# A minibinder for an ISXO2-like transposase domain

The target is a bacterial protein containing an ISXO2-like transposase domain, and the sequence used may represent just one of its domains. The site lies mainly on helices near the two ends of the chain, together with their adjoining loops.

Target sequence: MNRGALRPDQWLRLIKLFELELSARKMAVQLKLSYATVYKALTTIRQSIWVHAQQDAGSLLGGEVEVDETYFGGRRKGKRGRGAAGKVPGFGILERQGQVSVEVVPNVQANTVLGLAITKVRRGSIVYTDRYRIYDALMFCGYRHLKIDHGKHFSRGRVYINGLEGFWSWAKEWVIKHHGISAHRFPLYLKELEFRYNHRDQDIFTIIAQYLCDFVPNRD

Starting binder, 65 residues: REAYYAFLKKKGLDPDDFEKFLKENGYKGNEERYFFYFFLFVLKTFKKRNGKIRYEDFEFLLKER

A model of the two together, with the target as the first chain:
């Protein structure tokens, strides 16, 4: 039963190293544990974050929000790489000077992405998007819709989506550095990135510790 | 275990409340589960008090080898 179990000091150090974003291999060296043991424990931490992200019940984003979609992974028309890593579509909403909400979605078609926006964003909010025509319907759903102008490089005052584009850039670099992320596991990692962004100005050790301690007894 | 009780007392927590917490959660006697219930008790109690608890506060466990 105790194979792969961590001692109290190892759990504390692992949570701290996870906060500091060390690789699983570096964590294994630091903790003098096998890679497999560390990977299993890290998966438990990520699962606890994912479960708590699902408990975000009706806290709406609002004010000024940026909305955008993106694709992660390989090319749709290209050769399938090892593991058949197809594109993973993602949808994001970023509240300016606030939080981000990101999800893996089955597609980026109107019914999917407009439905998410309507569900997660308070009516009356200012919604910034690119010129993707699907978003034109937002003005009929009780939002003030402002589209960016791709042909103009300089800002039109507040009409931009740079915050969410920055999040996507960070997320894509993060995914590249974590070899072997399958499409099946990607929602788990995307929720970790959402968590890290939304708590970027906080000491997250106790938050992760609380999530983990709530998750582990209930899983057993 | 004496170190856990010393920590609780230092932070203004009652070890008897922790023992009651263990009994309520059906704790059955291994060191790893004892640690998780200890950690959970501390975190929940400080959350209820809107208090602060940090990684550095657990240094007494980090010196165990």

Every structure and outcome here is computed, and none has been confirmed by experiment. Each step mutates the running best, which at first is the starting binder, a design the model cannot place reliably on the target.

## Helices 3 and 4 of the binder

In step 1, the L61V variant is predicted to keep the binding strength of the running best. The mutation shortens a hydrophobic side chain in helix 4, but neither version has a dependable pose from which to read contacts. Leu61 stays.

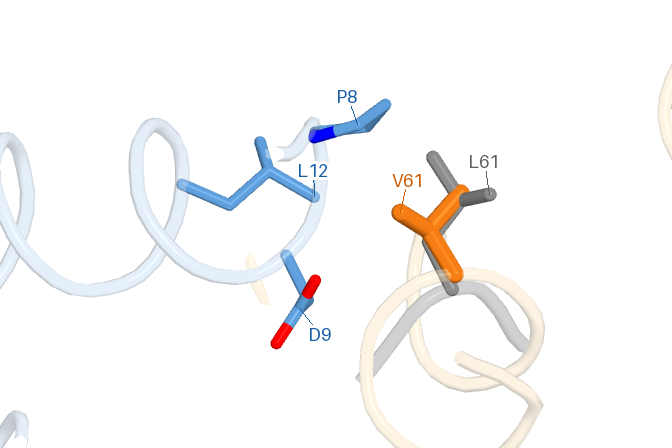
Binder mutation L61V near target Pro8, Asp9 and Leu12, with the old side chain in gray, the new one in orange and target residues in blue. These views use one predicted model apiece and draw its polar contacts as dashes; some don't hold up in repeat predictions, and the text doesn't count them.

If F36Y/L62I is introduced in step 2, binding is expected to weaken. The pair adds a hydroxyl in helix 3 and a β-branched side chain in helix 4. With placement still uncertain, contacts offer no explanation, and both mutations are dropped.

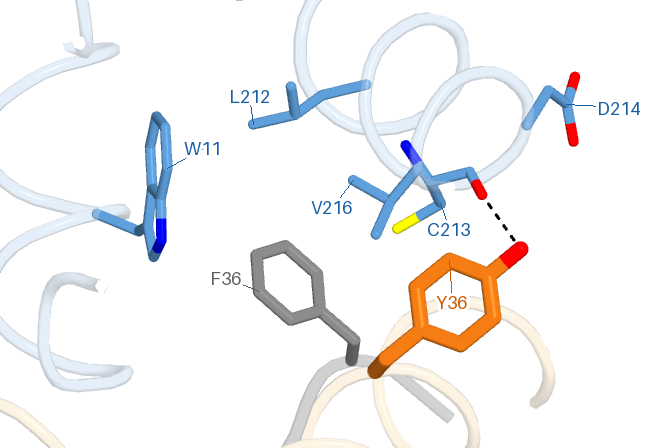
F36Y near target Trp11, Leu212, Cys213 and Val216.

From what the model says, F39I/L61Q in step 3 likely diminishes binding. An aromatic ring in helix 3 becomes aliphatic and a leucine in helix 4 becomes polar. The pose remains unresolved, neither change can be singled out, and the starting binder stands.

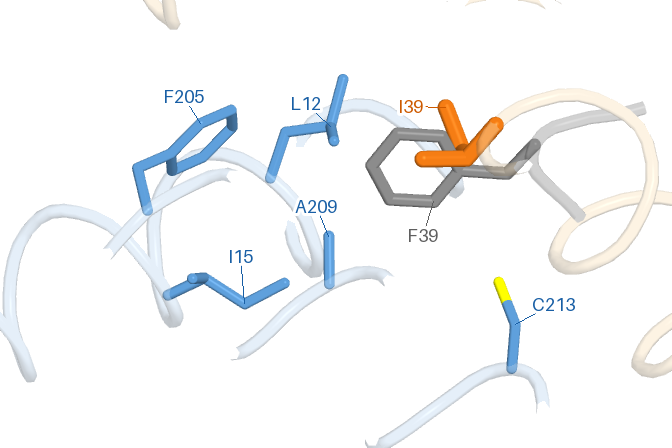
F39I near target Leu12, Ile15, Phe205, Ala209 and Cys213.

Step 4, F39L/L43I, is a predicted improvement on the running best. A defined pose emerges, with binder Leu39 against target Leu12 and Cys213, and binder Ile43 against target Ala209 and Gln210. These side chains, a turn apart on helix 3, plausibly fit the largely nonpolar surface better than the old pair. They share the credit, and both are carried forward.

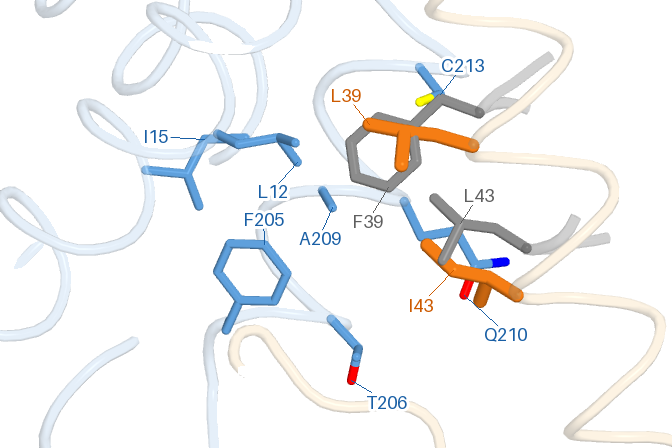
F39L/L43I near target Leu12, Ala209, Gln210 and Cys213.

## Peripheral positions and aromatic contacts

In step 5, variant R65N is classed by the model as affinity-preserving. Neither arginine nor asparagine at the binder's C terminus holds a lasting contact, which probably explains the tolerance. Binder Leu61 gains a contact with target Leu12, but the running best is unchanged.

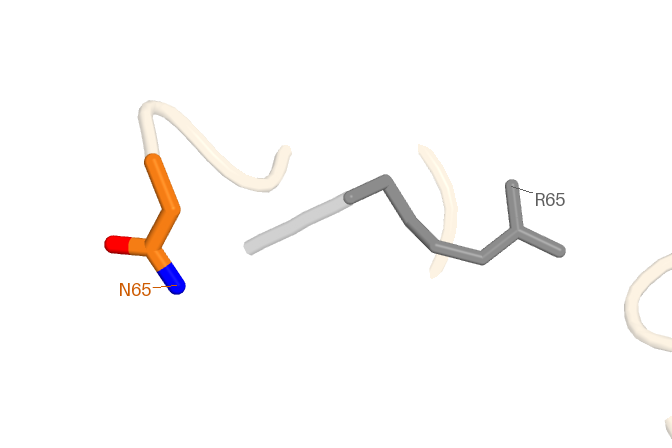
R65N, with the old binder laid onto the new pose and no target residue close enough to draw.

Were the binder to take on R33Y/F35I in step 6, the predicted result would be little change in binding. In helix 3, Arg33 touches target Pro217 and hydrogen-bonds to its backbone, whereas Tyr33 loses that bond and rests against Val216 and Pro217. Binder Phe35 spans target Pro8, Trp11 and Leu12, while Ile35 reaches only Pro8. New contacts, including binder Leu40 with target Asp214 and binder Leu61 with target Leu12, may offset the losses. The pair is not kept.

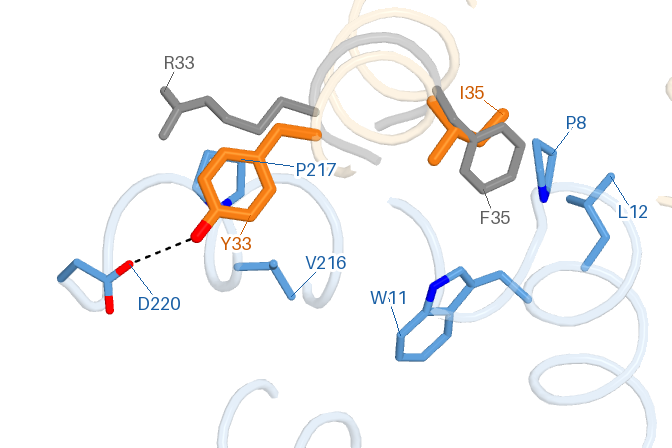
R33Y/F35I near target Pro8, Trp11, Leu12, Val216 and Pro217.

In step 7, the F36N/L39R variant is predicted to lose a great deal of strength against the running best. Binder Phe36 lies against target Trp11, Leu212, Cys213 and Val216, and binder Leu39 against target Leu12 and Cys213. With an amide and a charge in their places, the model no longer settles on a pose. Burying polar groups in this hydrophobic patch is probably costly, though either mutation could dominate. Both are discarded.

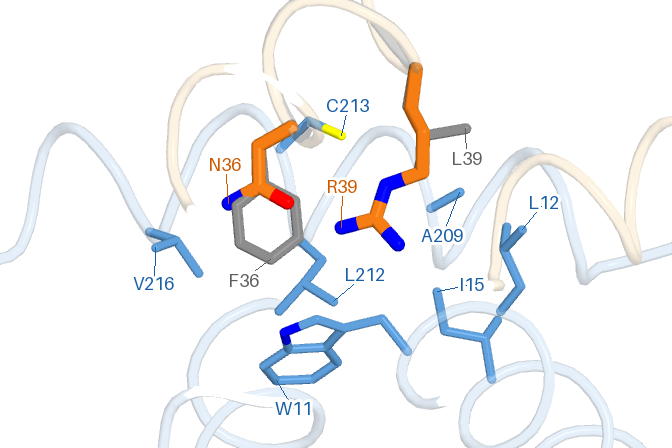
F36N/L39R, laid onto the earlier design's pose, near target Trp11, Leu12, Leu212, Cys213 and Val216.

If K10R is introduced in step 8, binding is expected to stay about the same. This helix 1 position keeps its charge and makes no persistent target contact in either form. Elsewhere, binder Glu64 approaches the like-charged target Asp9 without evident penalty. Lys10 remains.

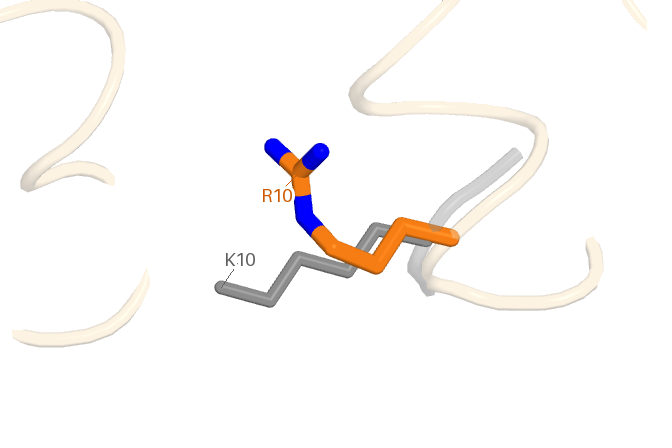
K10R, with no target residue close enough to draw.

The model suggests that Y55R, in step 9, likely diminishes binding. Tyr55 in helix 4 contacts target Leu12, Lys16 and Phe205, and with arginine the pose becomes uncertain. Losing the ring and bringing a positive charge toward Lys16 could both contribute. Tyr55 is retained.

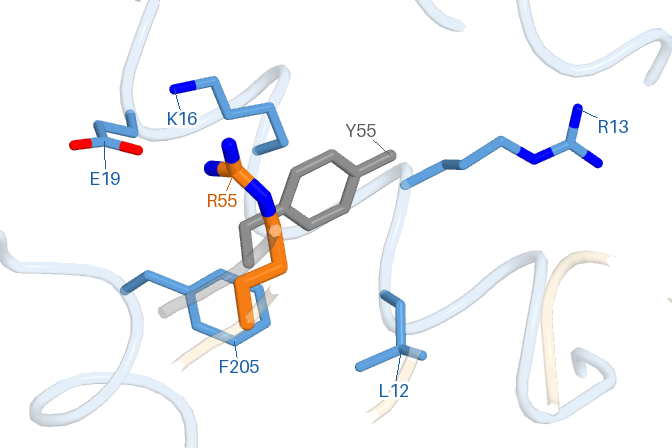
Y55R near target Leu12, Lys16 and Phe205.

## Around target Cys213 and Phe205

Step 10, L40Q, is a computed improvement on the running best. Leu40 in helix 3 simply touches target Cys213, while glutamine keeps that contact and hydrogen-bonds to the cysteine's backbone. An accessible backbone group can favor a polar partner even beside a hydrophobic patch, and this seems to be such a case. Binder Arg33 also gains a salt bridge with target Asp220, binder Phe36 reaches target Pro217, and binder Ile53 forms a backbone hydrogen bond with target Thr206. Gln40 is carried forward.

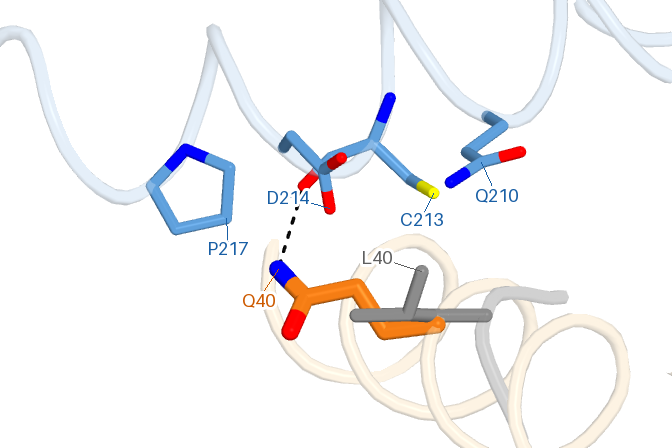
L40Q near target Gln210, Cys213, Asp214 and Pro217.

In step 11, variant F35I/Q40M is predicted to be affinity-lowering. Binder Ile35 again gives up target Trp11 and Leu12, and binder Met40 touches target Cys213 but lacks the amide that bonded to its backbone. Binder Glu32 also loses a hydrogen bond to target Trp11, and binder positions 39 and 43 lose some packing. The two mutations' shares cannot be separated, and neither is kept.

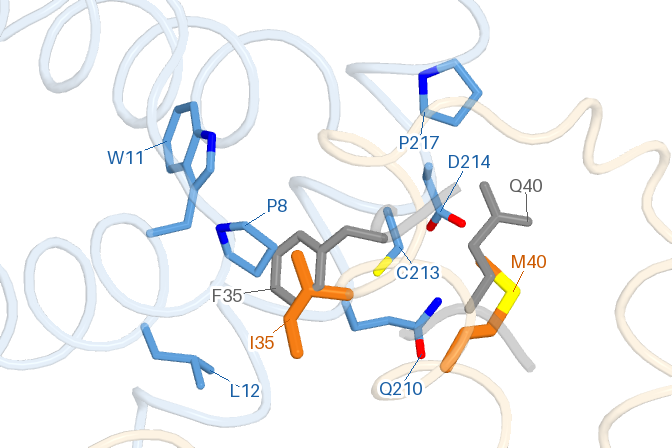
F35I/Q40M near target Pro8, Trp11, Leu12 and Cys213.

Were the binder to take on F58W in step 12, the expected result would be an improvement in binding. Both rings at this helix 4 position meet target Leu12 and Phe205. Since the partners are unchanged, the gain may come from the larger indole covering them more fully. Trp58 joins the running best.

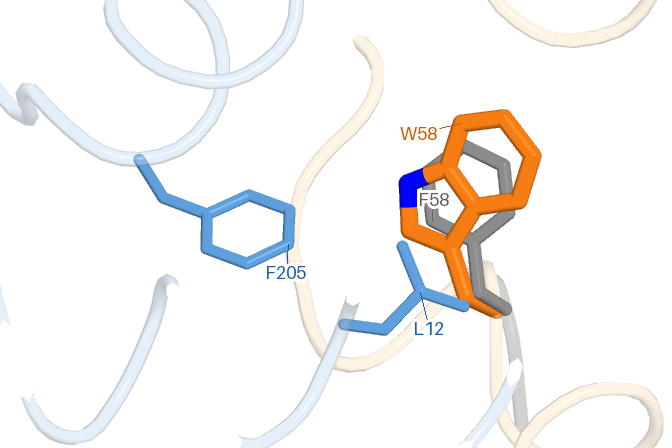
F58W beside target Leu12 and Phe205.

In step 13, the L39V variant is predicted to lose strength against the running best. Both binder residues touch target Cys213, so the contacts alone do not explain the loss. Valine is shorter and less favorable in a helix, and either property could matter. Leu39 stays.

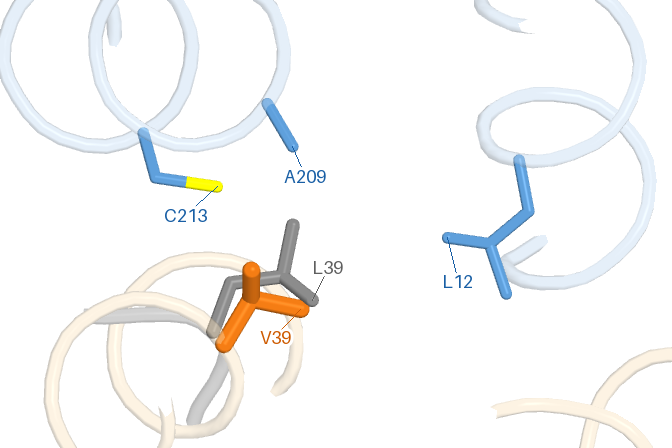
L39V near target Leu12, Ala209 and Cys213.

## The face toward target Leu12 and the binder's termini

If F36Y/L62K is introduced in step 14, binding is expected to weaken sharply. Compared with Phe36, binder Tyr36 hydrogen-bonds to target Trp11 but loses contact with Leu212. Binder Leu62 lies against target Leu12 and makes a backbone hydrogen bond with Arg13, whereas Lys62 only grazes Asp9. Binder Tyr37 also leaves target Pro217. The new bond apparently cannot repay the lost packing. As in step 2, F36Y is not tested alone, and the pair is dropped.

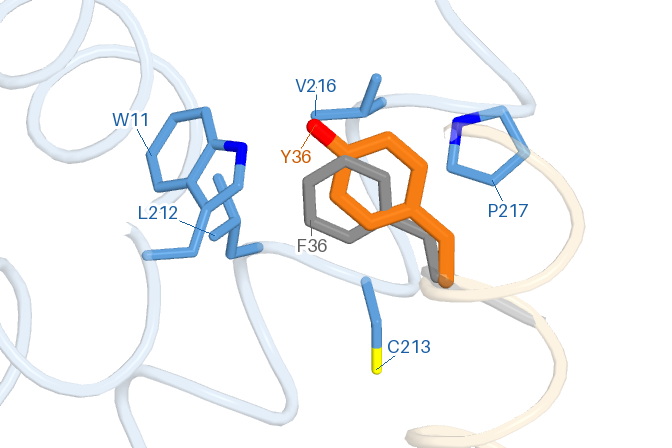
F36Y near target Trp11, Leu212, Cys213, Val216 and Pro217.

According to the model, F35M in step 15 likely diminishes binding. Of binder Phe35's target partners, methionine keeps Pro8 and loses Trp11 and Leu12. The pose shifts: binder Arg33 moves its hydrogen bond from the backbone of target Pro217 to that of Arg219, and binder Phe36 slips off target Leu212 toward Pro8. This single mutation suggests that the broad ring helps seat helix 3, although step 6 shows that its loss can be tolerated in another combination. Phe35 is retained.

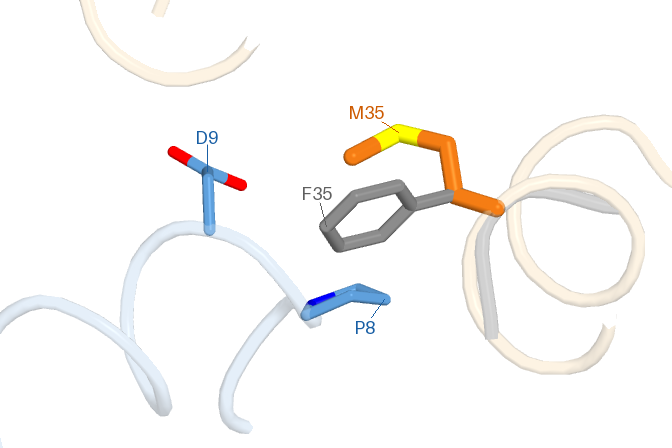
F35M near target Pro8 and Asp9, with the old binder laid onto the new pose.

Step 16, Y55N/L61I, is a large predicted regression from the running best. Beforehand, binder Tyr55 contacts target Lys16 and Phe205, and binder Leu61 contacts target Leu12. Afterward, the model cannot place the binder reliably. Together with step 9, this points toward a need for the ring at 55, though Ile61 may add to the cost. Neither mutation is kept.

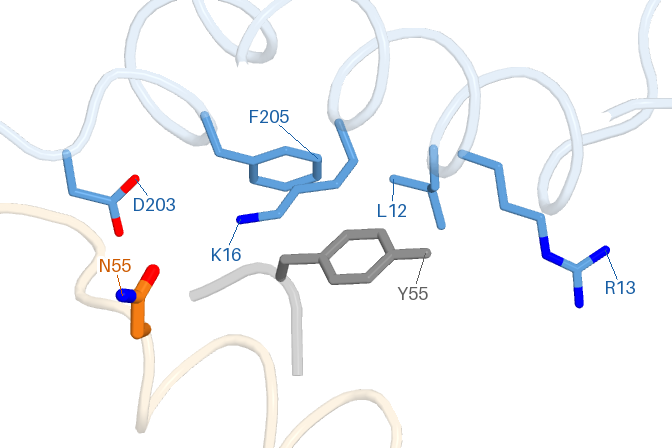
Y55N, laid onto the earlier design's pose, near target Leu12, Lys16, Asp203 and Phe205.

In step 17, variant A3S/R65S is predicted to be affinity-enhancing. Ser3 in helix 1 touches target Arg7, where alanine had no regular partner, and binder position 65 stays free of lasting contacts. The pose shifts so that binder Tyr4 meets target Pro8 and binder Phe7 meets target Pro8 and Asp9. Meanwhile, binder Phe36 leaves target Cys213 and Pro217, and binder Tyr37 also leaves Pro217. Recruiting helix 1 may outweigh those losses, but neither serine can be credited alone. Both are kept.

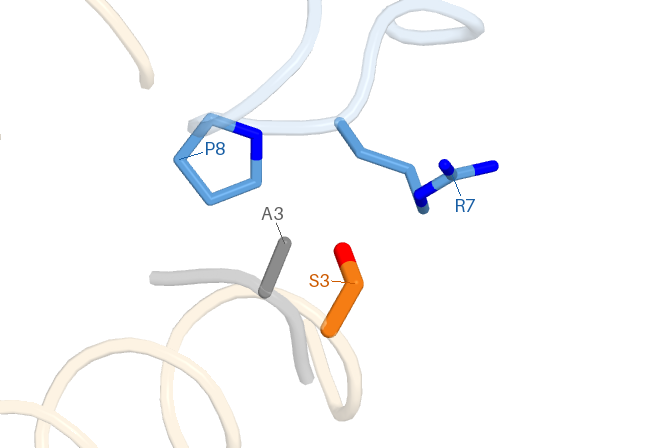
A3S near target Arg7 and Pro8, with the old binder laid onto the new pose.

## The whole interface

The best design overall carries A3S/F39L/L40Q/L43I/F58W/R65S. It is predicted to bind far better than the starting binder, and the model is confident of its interface.

Final binder sequence: RESYYAFLKKKGLDPDDFEKFLKENGYKGNEERYFFYFLQFVIKTFKKRNGKIRYEDWEFLLKES

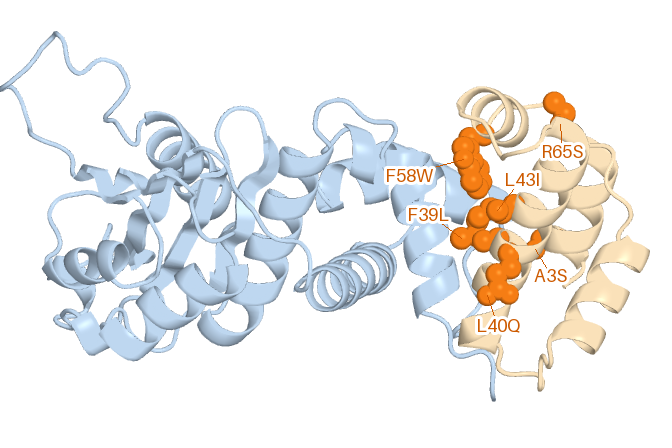
The final complex, with the target in pale blue, the binder in pale orange and side chains that differ from the start as orange spheres.

The predictions favor a hydrophobic center built from two binder helices. Helix 3 supplies Phe35 against target Pro8, Trp11, Leu12 and Ile15, and Phe36 against target Trp11, Thr44, Leu212 and Val216. Its aliphatic Leu39 and Ile43 cover the surface around target Ala209. Helix 4 supplies a large aromatic, Trp58, and a leucine at 62, both over target Leu12 and Phe205. Helix 1 extends the interface, with Tyr4 and Phe7 against target Pro8.

Around this center, the model favors polar groups with specific partners, most clearly binder Gln40 with the backbone of target Cys213. In the final pose, binder Tyr55 hydrogen-bonds to target Lys16, binder Trp58 to target Thr206 and binder Asn30 to target Asp220. Salt bridges join binder Arg33 to target Asp220 and binder Glu64 to target Arg13.

The predictions disfavor methionine at binder position 35, valine at 39 and loss of the tyrosine at 55. They also argue against polar or charged side chains at 36, 39 and 62, although that evidence comes from paired mutations. Binder positions 10 and 65 make no lasting contact and appear to tolerate the substitutions tried.